# Redesigning a nanobody against a rotifer protein

The target is a polysaccharide lyase 14 domain-containing protein from Bdelloidea.

Target sequence: MTSSGTLRITLQKNALSGAGGLISNTKLTDGSAYELDFDVKFHSQFDWSRGGKVGFGFGLGNGNTGCNVATDGNGGTLRLMWYNNPSTKRVYFHPYLYHKDMPGPCGDNFGKSYPSGGSIEKGKWYKVHMYVKSNTGSNKNGRVQVKINGVTLIDQDIRWTTNDSKRLINNLSFHSFRGGKGDEWKSNTDGYIYYDNLMVRQIS

Starting nanobody, numbered sequentially along the chain: QVQLVESGGGLVQPGRSLRLSCAASGYTFISILMAWYRQAPGKQRELVASIFLDGTTNYADSVKGRFTISRDNGKNTVYLQMNSLKPEDTAVYYCNVLSRNYWGQGTQVTVSS

Here is the predicted structure of the unmutated complex.
Amino acid sequence: MTSSGTLRITLQKNALSGAGGLISNTKLTDGSAYELDFDVKFHSQFDWSRGGKVGFGFGLGNGNTGCNVATDGNGGTLRLMWYNNPSTKRVYFHPYLYHKDMPGPCGDNFGKSYPSGGSIEKGKWYKVHMYVKSNTGSNKNGRVQVKINGVTLIDQDIRWTTNDSKRLINNLSFHSFRGGKGDEWKSNTDGYIYYDNLMVRQIS
Amino acid sequence: QVQLVESGGGLVQPGRSLRLSCAASGYTFISILMAWYRQAPGKQRELVASIFLDGTTNYADSVKGRFTISRDNGKNTVYLQMNSLKPEDTAVYYCNVLSRNYWGQGTQVTVSS
Repeated sequence: MTSSGTLRITLQKNALSGAGGLISNTKLTDGSAYELDFDVKFHSQFDWSRGGKVGFGFGLGNGNTGCNVATDGNGGTLRLMWYNNPSTKRVYFHPYLYHKDMPGPCGDNFGKSYPSGGSIEKGKWYKVHMYVKSNTGSNKNGRVQVKINGVTLIDQDIRWTTNDSKRLINNLSFHSFRGGKGDEWKSNTDGYIYYDNLMVRQIS
Repeated sequence: QVQLVESGGGLVQPGRSLRLSCAASGYTFISILMAWYRQAPGKQRELVASIFLDGTTNYADSVKGRFTISRDNGKNTVYLQMNSLKPEDTAVYYCNVLSRNYWGQGTQVTVSS
């Protein structure tokens, strides 16, 4: 384990959500575009379970999460999840977005995964890059980009909101926890996720 | 360049308290995450406590209930209140702003009769 500057989060056994991990939300200066970077590593013996939220992300307007759909047009979020597909046993990162046009009932992954075939590895560092641009009015002129180790996970136009009083990026999330709501998301062992090299920059 | 200056260490008896301070300087943005680490002789540096800009905290199991991390965002300064000190808390304590390239000299804490 790299010792210098590394943040370690414990995902407690038999637990889900923030009670079993960590939730932090930091107010950002309202902006129309932001980017961030961070490094993330799962412990070499990490039990993937079913998955969870991992790392830093952005919120816009009301900042919808928790299967509180964003279809009223007053907010959105971009986060990253890991998922262990029970049918294929493939483990991957996927985007997790709340946005005006989401199909519901919970966050939208757009059918995207990293790697596009195969699995992410325990004990390996991944560099995550995120970029968000808010849209104006009801136009699909916003943007979302997520890259993992320089490889595009998602990069497309998006309509986050339809209410200009709620269009701006205003929250930096740090969400590191398991779940999901069901027991299949839990682990019977403590898990460790490591984070490093956070940078956050307002573009506009 | 970022500069980190730790202070407040010393020699204390078991069961006593110390308060450590760390000022970050040399840059213009507010640190989103500030943390304390410690390194005992012959051991790897370990995370003790961390605090996000919104006040959310995280502690190592060995210090929960005894140590309290806090920050003054206006001064870009992080503190570690260390109560009920034990000999195993003896170490050089370092602060960091989630960057593996910026370390100060640290401050020595020695807990001994």

Every structure and effect described here is a computed prediction, not a measurement.

## Variant 1

Versus the parent sequence (the best design so far), L33->N/N96->L/L98->F is predicted to be the weaker binder. In the parent, binder L33 rests against target L7, L98 meets target D196 and L198, and framework N96 grazes target G5. The variant cannot be placed reliably, but making a hydrophobic contact polar is one plausible cost.

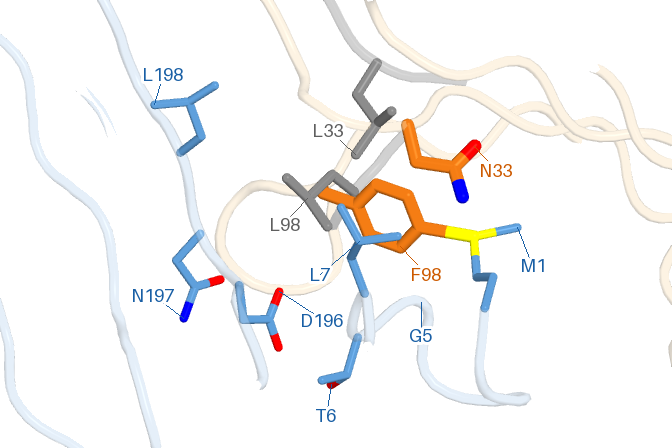
L98->F and L33->N near target L7, D196 and L198, with old side chains gray, new ones orange and target residues blue. In every panel, a dashed line is a polar contact in that particular model; the text counts only contacts that most of the models share.

## Variant 2

The L33->T/T57->S/L98->F variant is predicted to engage the target less strongly than the parent. It replaces the same two contacting leucines, plus a threonine that only brushes target L22. Its binding mode is uncertain, and the recurring F98 cannot be blamed separately from the loss of L33.

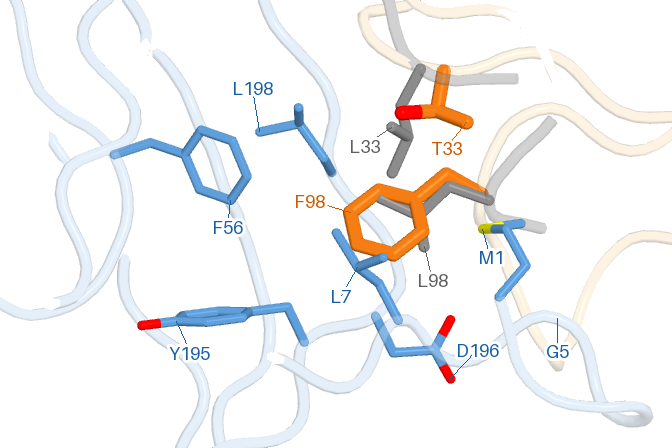
L98->F and L33->T beside target L7, Y195, D196 and L198.

## Variant 3

After F52->L/D54->E/R100->L, the binder is expected to lose affinity relative to the parent. In the parent's CDR2, F52 lies against target L22, S24, F56 and F174, while D54 hydrogen-bonds to target S24 and the N25 backbone. Binder R100 makes only glancing contacts. No dependable pose emerges, but leucine may be too small for that largely hydrophobic patch.

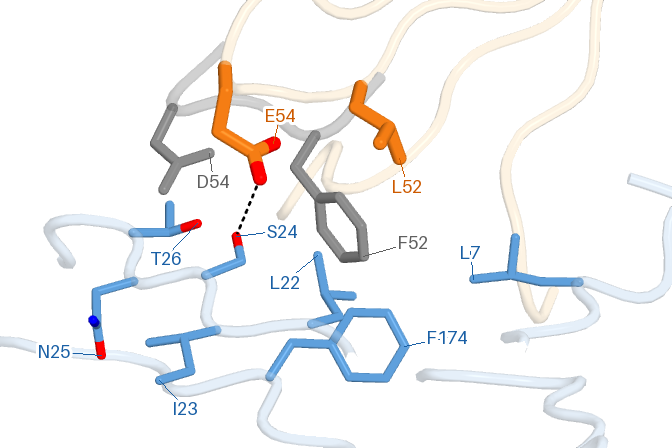
F52->L and D54->E with target L22, S24, N25 and F174.

## Variant 4

Versus the parent, F52->L/D54->E is modelled as the weaker binder. Its placement is again unresolved. Binder R100 is intact this time, so the CDR2 pair is enough to do harm, although their individual effects remain unknown.

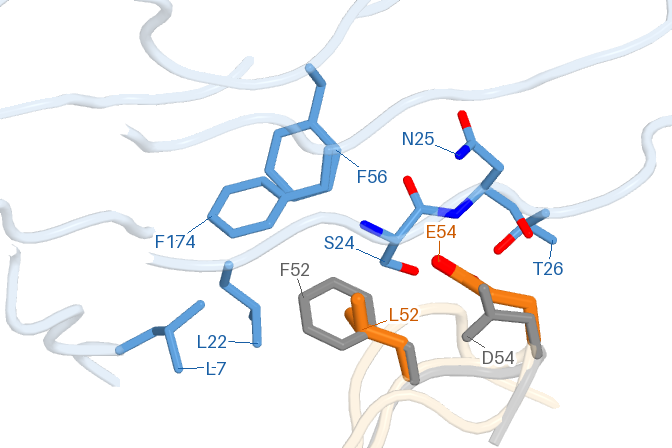
F52->L and D54->E overlaid on the parent's pose, near target S24, N25, F56 and F174.

## Variant 5

The D54->N/L98->P variant is predicted to hold the target less tightly than the parent. Asparagine removes the charge beside target S24 and N25. Proline replaces the leucine against target D196 and L198, and may constrain the CDR3 backbone. Without a trustworthy pose, either could be responsible.

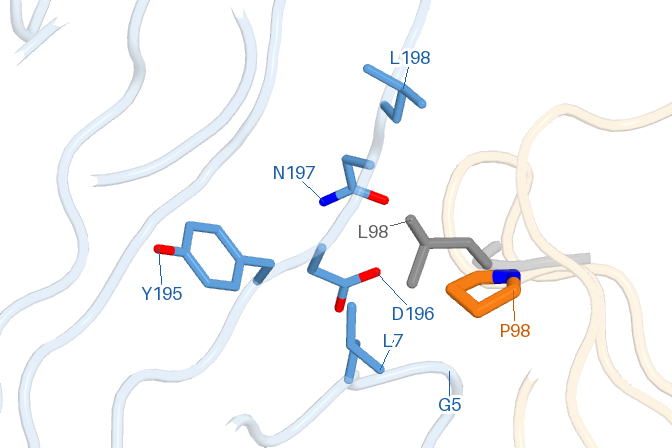
L98->P overlaid on the parent's pose, near target D196, N197 and L198.

## Variant 6

After I32->A/L98->I, the computed affinity falls below the parent's. Binder I32, in CDR1, normally sits against target L172, L198 and V200. Alanine would cover less of this hydrophobic surface, while isoleucine reshapes the contact at binder position 98. The new contacts are too uncertain to confirm either explanation.

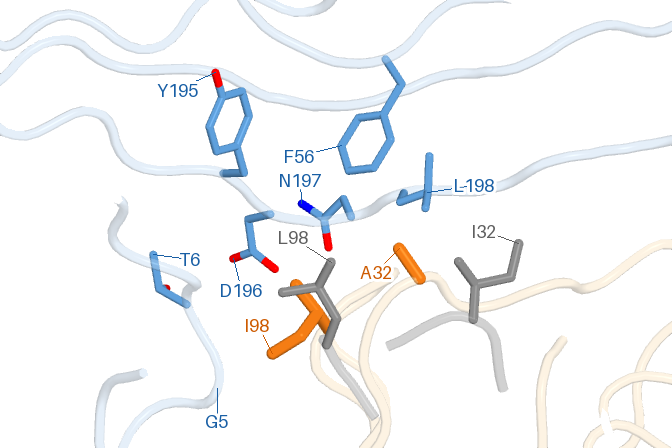
L98->I and I32->A with target F56, D196 and L198.

## Variant 7

Versus the parent, L98->S/R100->S/N101->S is predicted to be the stronger binder, and all three CDR3 replacements carry forward. Binder position 98 trades leucine packing for a backbone-to-backbone hydrogen bond with target N197. Where arginine hardly made contact, S100 meets target G5 and hydrogen-bonds to target D196. Position 101 still has no stable partner.

The pose shifts: binder T28 bonds to target R201 and F29 reaches target E35 and V200, while F52 loses its packing and D54 its bond with target S24. Smaller side chains may let the CDR3 backbone approach more closely.

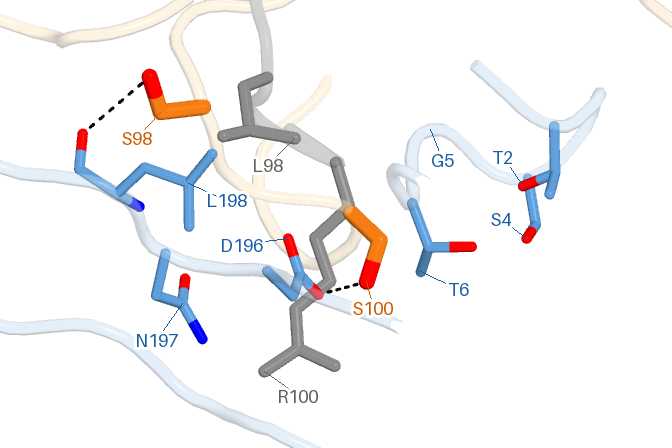
L98->S and R100->S beside target G5, D196 and N197.

## Variant 8

The S31->V/S98->N variant is predicted to engage the target more strongly than the parent, and takes its place. Where binder S98 bonded to target N197, N98 pairs backbones with target L198, packs against it and adds a side-chain bond to its backbone. Binder position 31 loses its faint contact with that leucine.

The pose moves again. Binder I30 meets target V200, Y37 bonds to the target T6 backbone and F52 contacts target L22, though T28 and F29 give up contacts. N98 looks the likelier contributor, but is not tested alone.

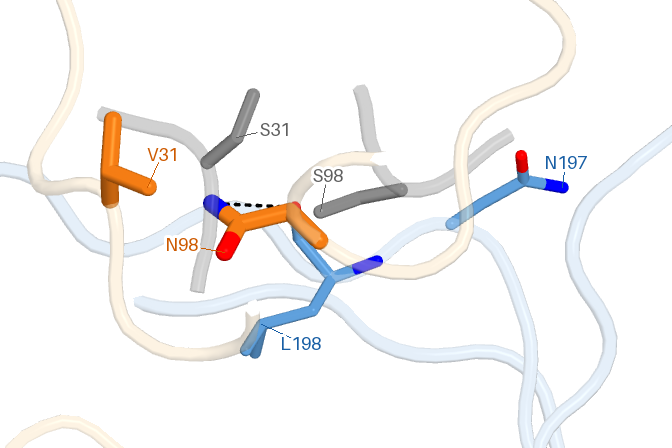
S98->N and S31->V near target N197 and L198.

## Variant 9

After S50->D/T56->N, the binder is expected to show a large loss in affinity relative to the parent. Binder T56 lay against target L22 and S24, whereas N56 has no lasting contact. Binder F52 also loses those partners, and Y37 loses its bond to target T6. D50 remains at the fringe of target L7, where a charge may be unwelcome.

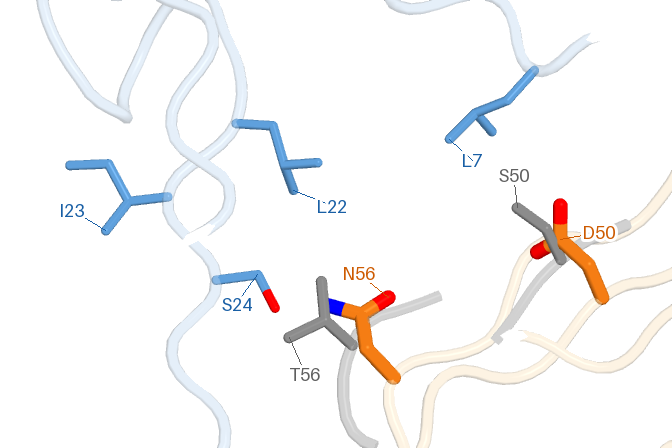
T56->N and S50->D with target L7, L22 and S24.

## Variant 10

Versus the parent, F52->I/S99->N is predicted to be a far weaker binder. Binder S99 fits against target D196 and bonds to the backbone at target G5 and N197. Asparagine might crowd that site, while isoleucine removes the ring facing target F56 and F174. No reliable pose distinguishes these possibilities.

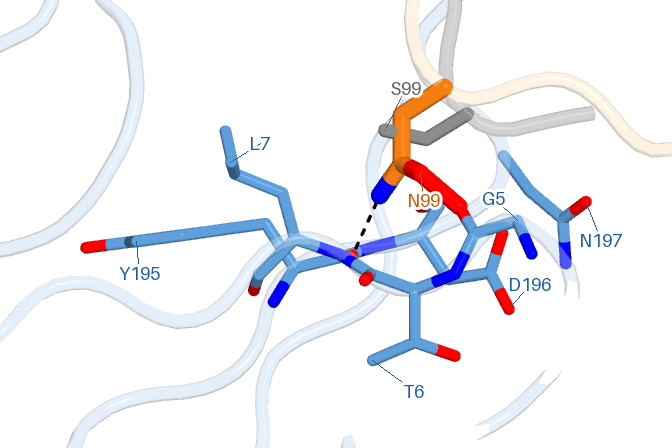
S99->N among target G5, D196 and N197.

## Variant 11

The L53->G/S101->Y variant is modelled as engaging the target more strongly than the parent, and both replacements are kept. Binder position 53 exchanges side-chain packing for a backbone hydrogen bond to target T26, perhaps helped by glycine's flexibility. Y101 contacts target S4, as serine did, with a larger side chain.

Binder F29, I30 and I32 gain contacts with target M199, Y34 and T26, respectively. In exchange, I32 leaves target V200 and N98 loses its side-chain bond to target L198.

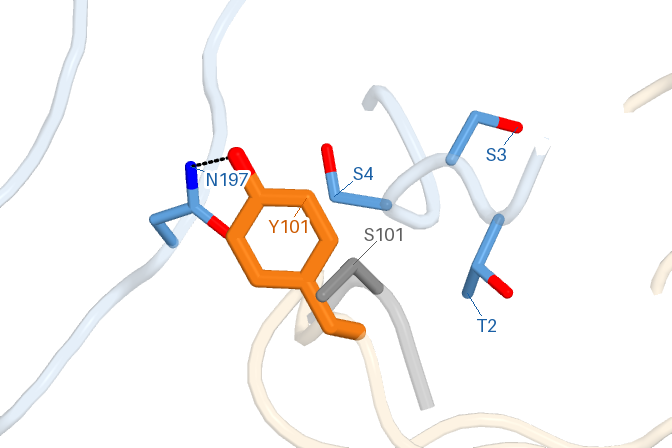
S101->Y near target T2, S3, S4 and N197.

## Variant 12

After D54->E/S99->G, predicted affinity drops far below the parent's. Binder E54 keeps its hold on target S24 but loses N25. G99 only skims the surface, without serine's bonds to target G5 and N197, and binder I30 loses target Y34. Both CDR2 and CDR3 thus appear less well anchored.

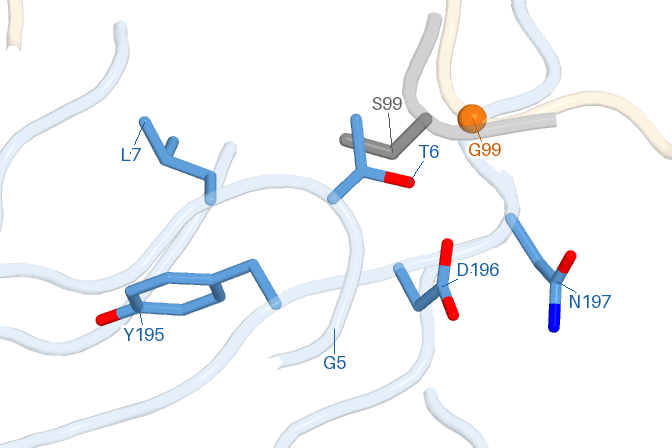
S99->G beside target G5, T6, D196 and N197.

## Variant 13

Versus the parent, F52->E/N96->K is expected to bind far more weakly. Glutamate puts a charge where the binder's ring met target L22, F56 and F174, which is probably costly. Lysine adds length and charge at a position that scarcely reached target G5. The resulting contacts cannot be assigned with confidence.

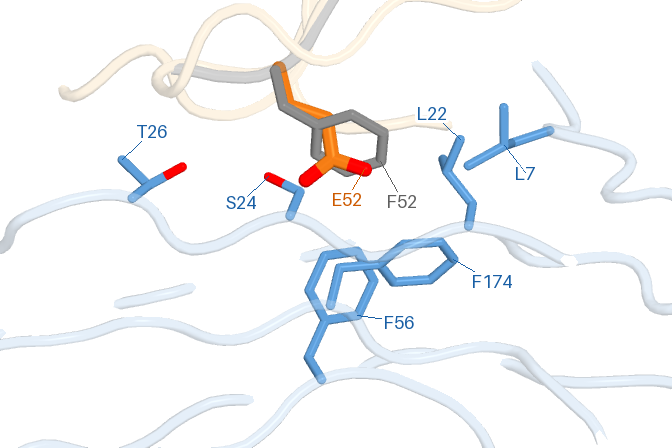
F52->E overlaid on the parent's pose, near target L22, F56 and F174.

## Variant 14

The S50->T/D54->E variant is predicted to engage the target less strongly than the parent. Locally, little seems amiss: binder T50 makes fuller contact with target L7, and E54 keeps aspartate's bonds while adding one to target T26. The cost may lie nearby, as binder L33 loses target L7, F52 loses target F56, and I32 swaps target T26 for V200.

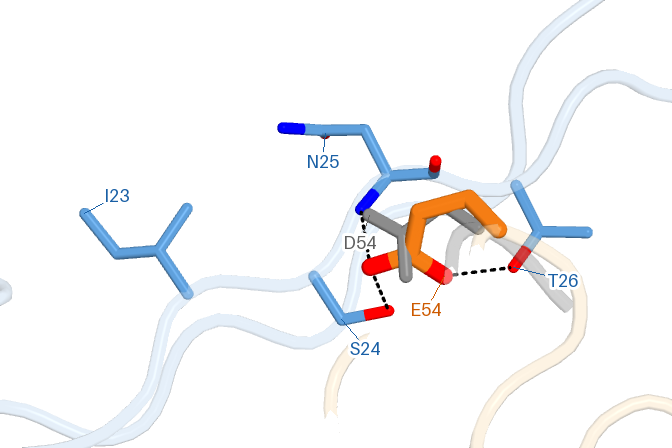
D54->E with target S24, N25 and T26.

## Variant 15

After N98->P/S100->A/Y101->I, the binder is expected to lose much of the parent's affinity. Proline has no backbone NH, which may explain why position 98 stops pairing with target L198 and bonds to target S4 instead. Binder A100 loses the backbone bond to target G5, and I101 only brushes target S4. In CDR1, I30 also loses its backbone pairing with target V200.

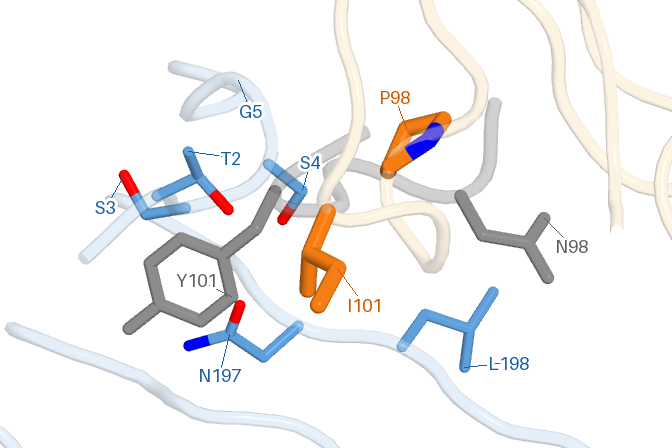
N98->P and Y101->I near target S4, N197 and L198.

## Variant 16

Versus the parent, I32->S/Y101->F is predicted to be much the weaker binder. Serine removes hydrophobic bulk facing target T26, L172 and L198, while phenylalanine removes only a hydroxyl from the ring beside target S4. Chemistry points to binder position 32, but the pose is uncertain and the replacements are not separated.

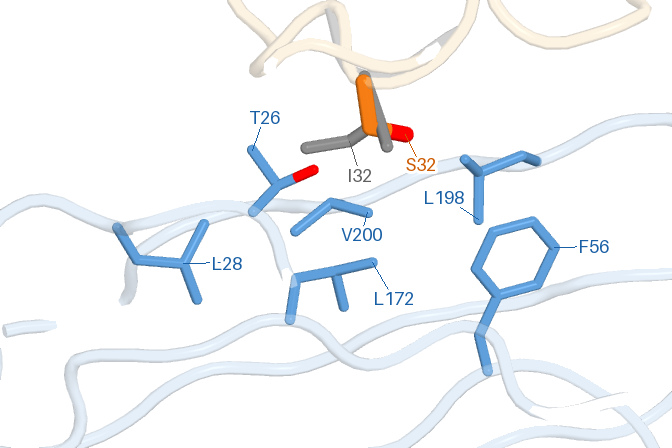
I32->S overlaid on the parent's pose, near target T26, L172 and L198.

## What this target wants from a binder

The best design is variant 11, with a confidently modelled interface and far stronger predicted binding than the start. It carries S31->V/L53->G/L98->N/R100->S/N101->Y.

Final sequence: QVQLVESGGGLVQPGRSLRLSCAASGYTFIVILMAWYRQAPGKQRELVASIFGDGTTNYADSVKGRFTISRDNGKNTVYLQMNSLKPEDTAVYYCNVNSSYYWGQGTQVTVSS

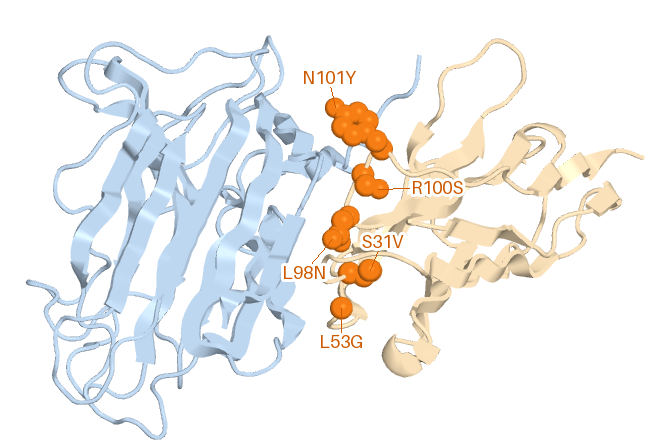
The final complex, with the target pale blue, the binder pale orange and side chains that differ from the start as orange spheres.

The predictions favor hydrophobic side chains in CDR1: I30 against target L28, Y34 and V200, I32 against target L172 and L198, and L33 against target L7. In CDR2, they favor aromatic F52 on the target's L22, F56 and F174 patch, supported by flexible G53, the short hydrogen-bonding D54, and T56.

In CDR3, they favor compact polar residues. Binder N98, S99 and S100 form backbone bonds with target L198, N197 and G5, respectively. Aromatic Y101 and framework Y37 and W103 cover the target's N-terminal segment.

The predictions disfavor variants that replace binder F52, shrink I32, make L33 polar, lengthen D54, alter S50 or S99, or put proline at 98. Because every variant combines replacements, these preferences are inferences from recurring outcomes and contacts.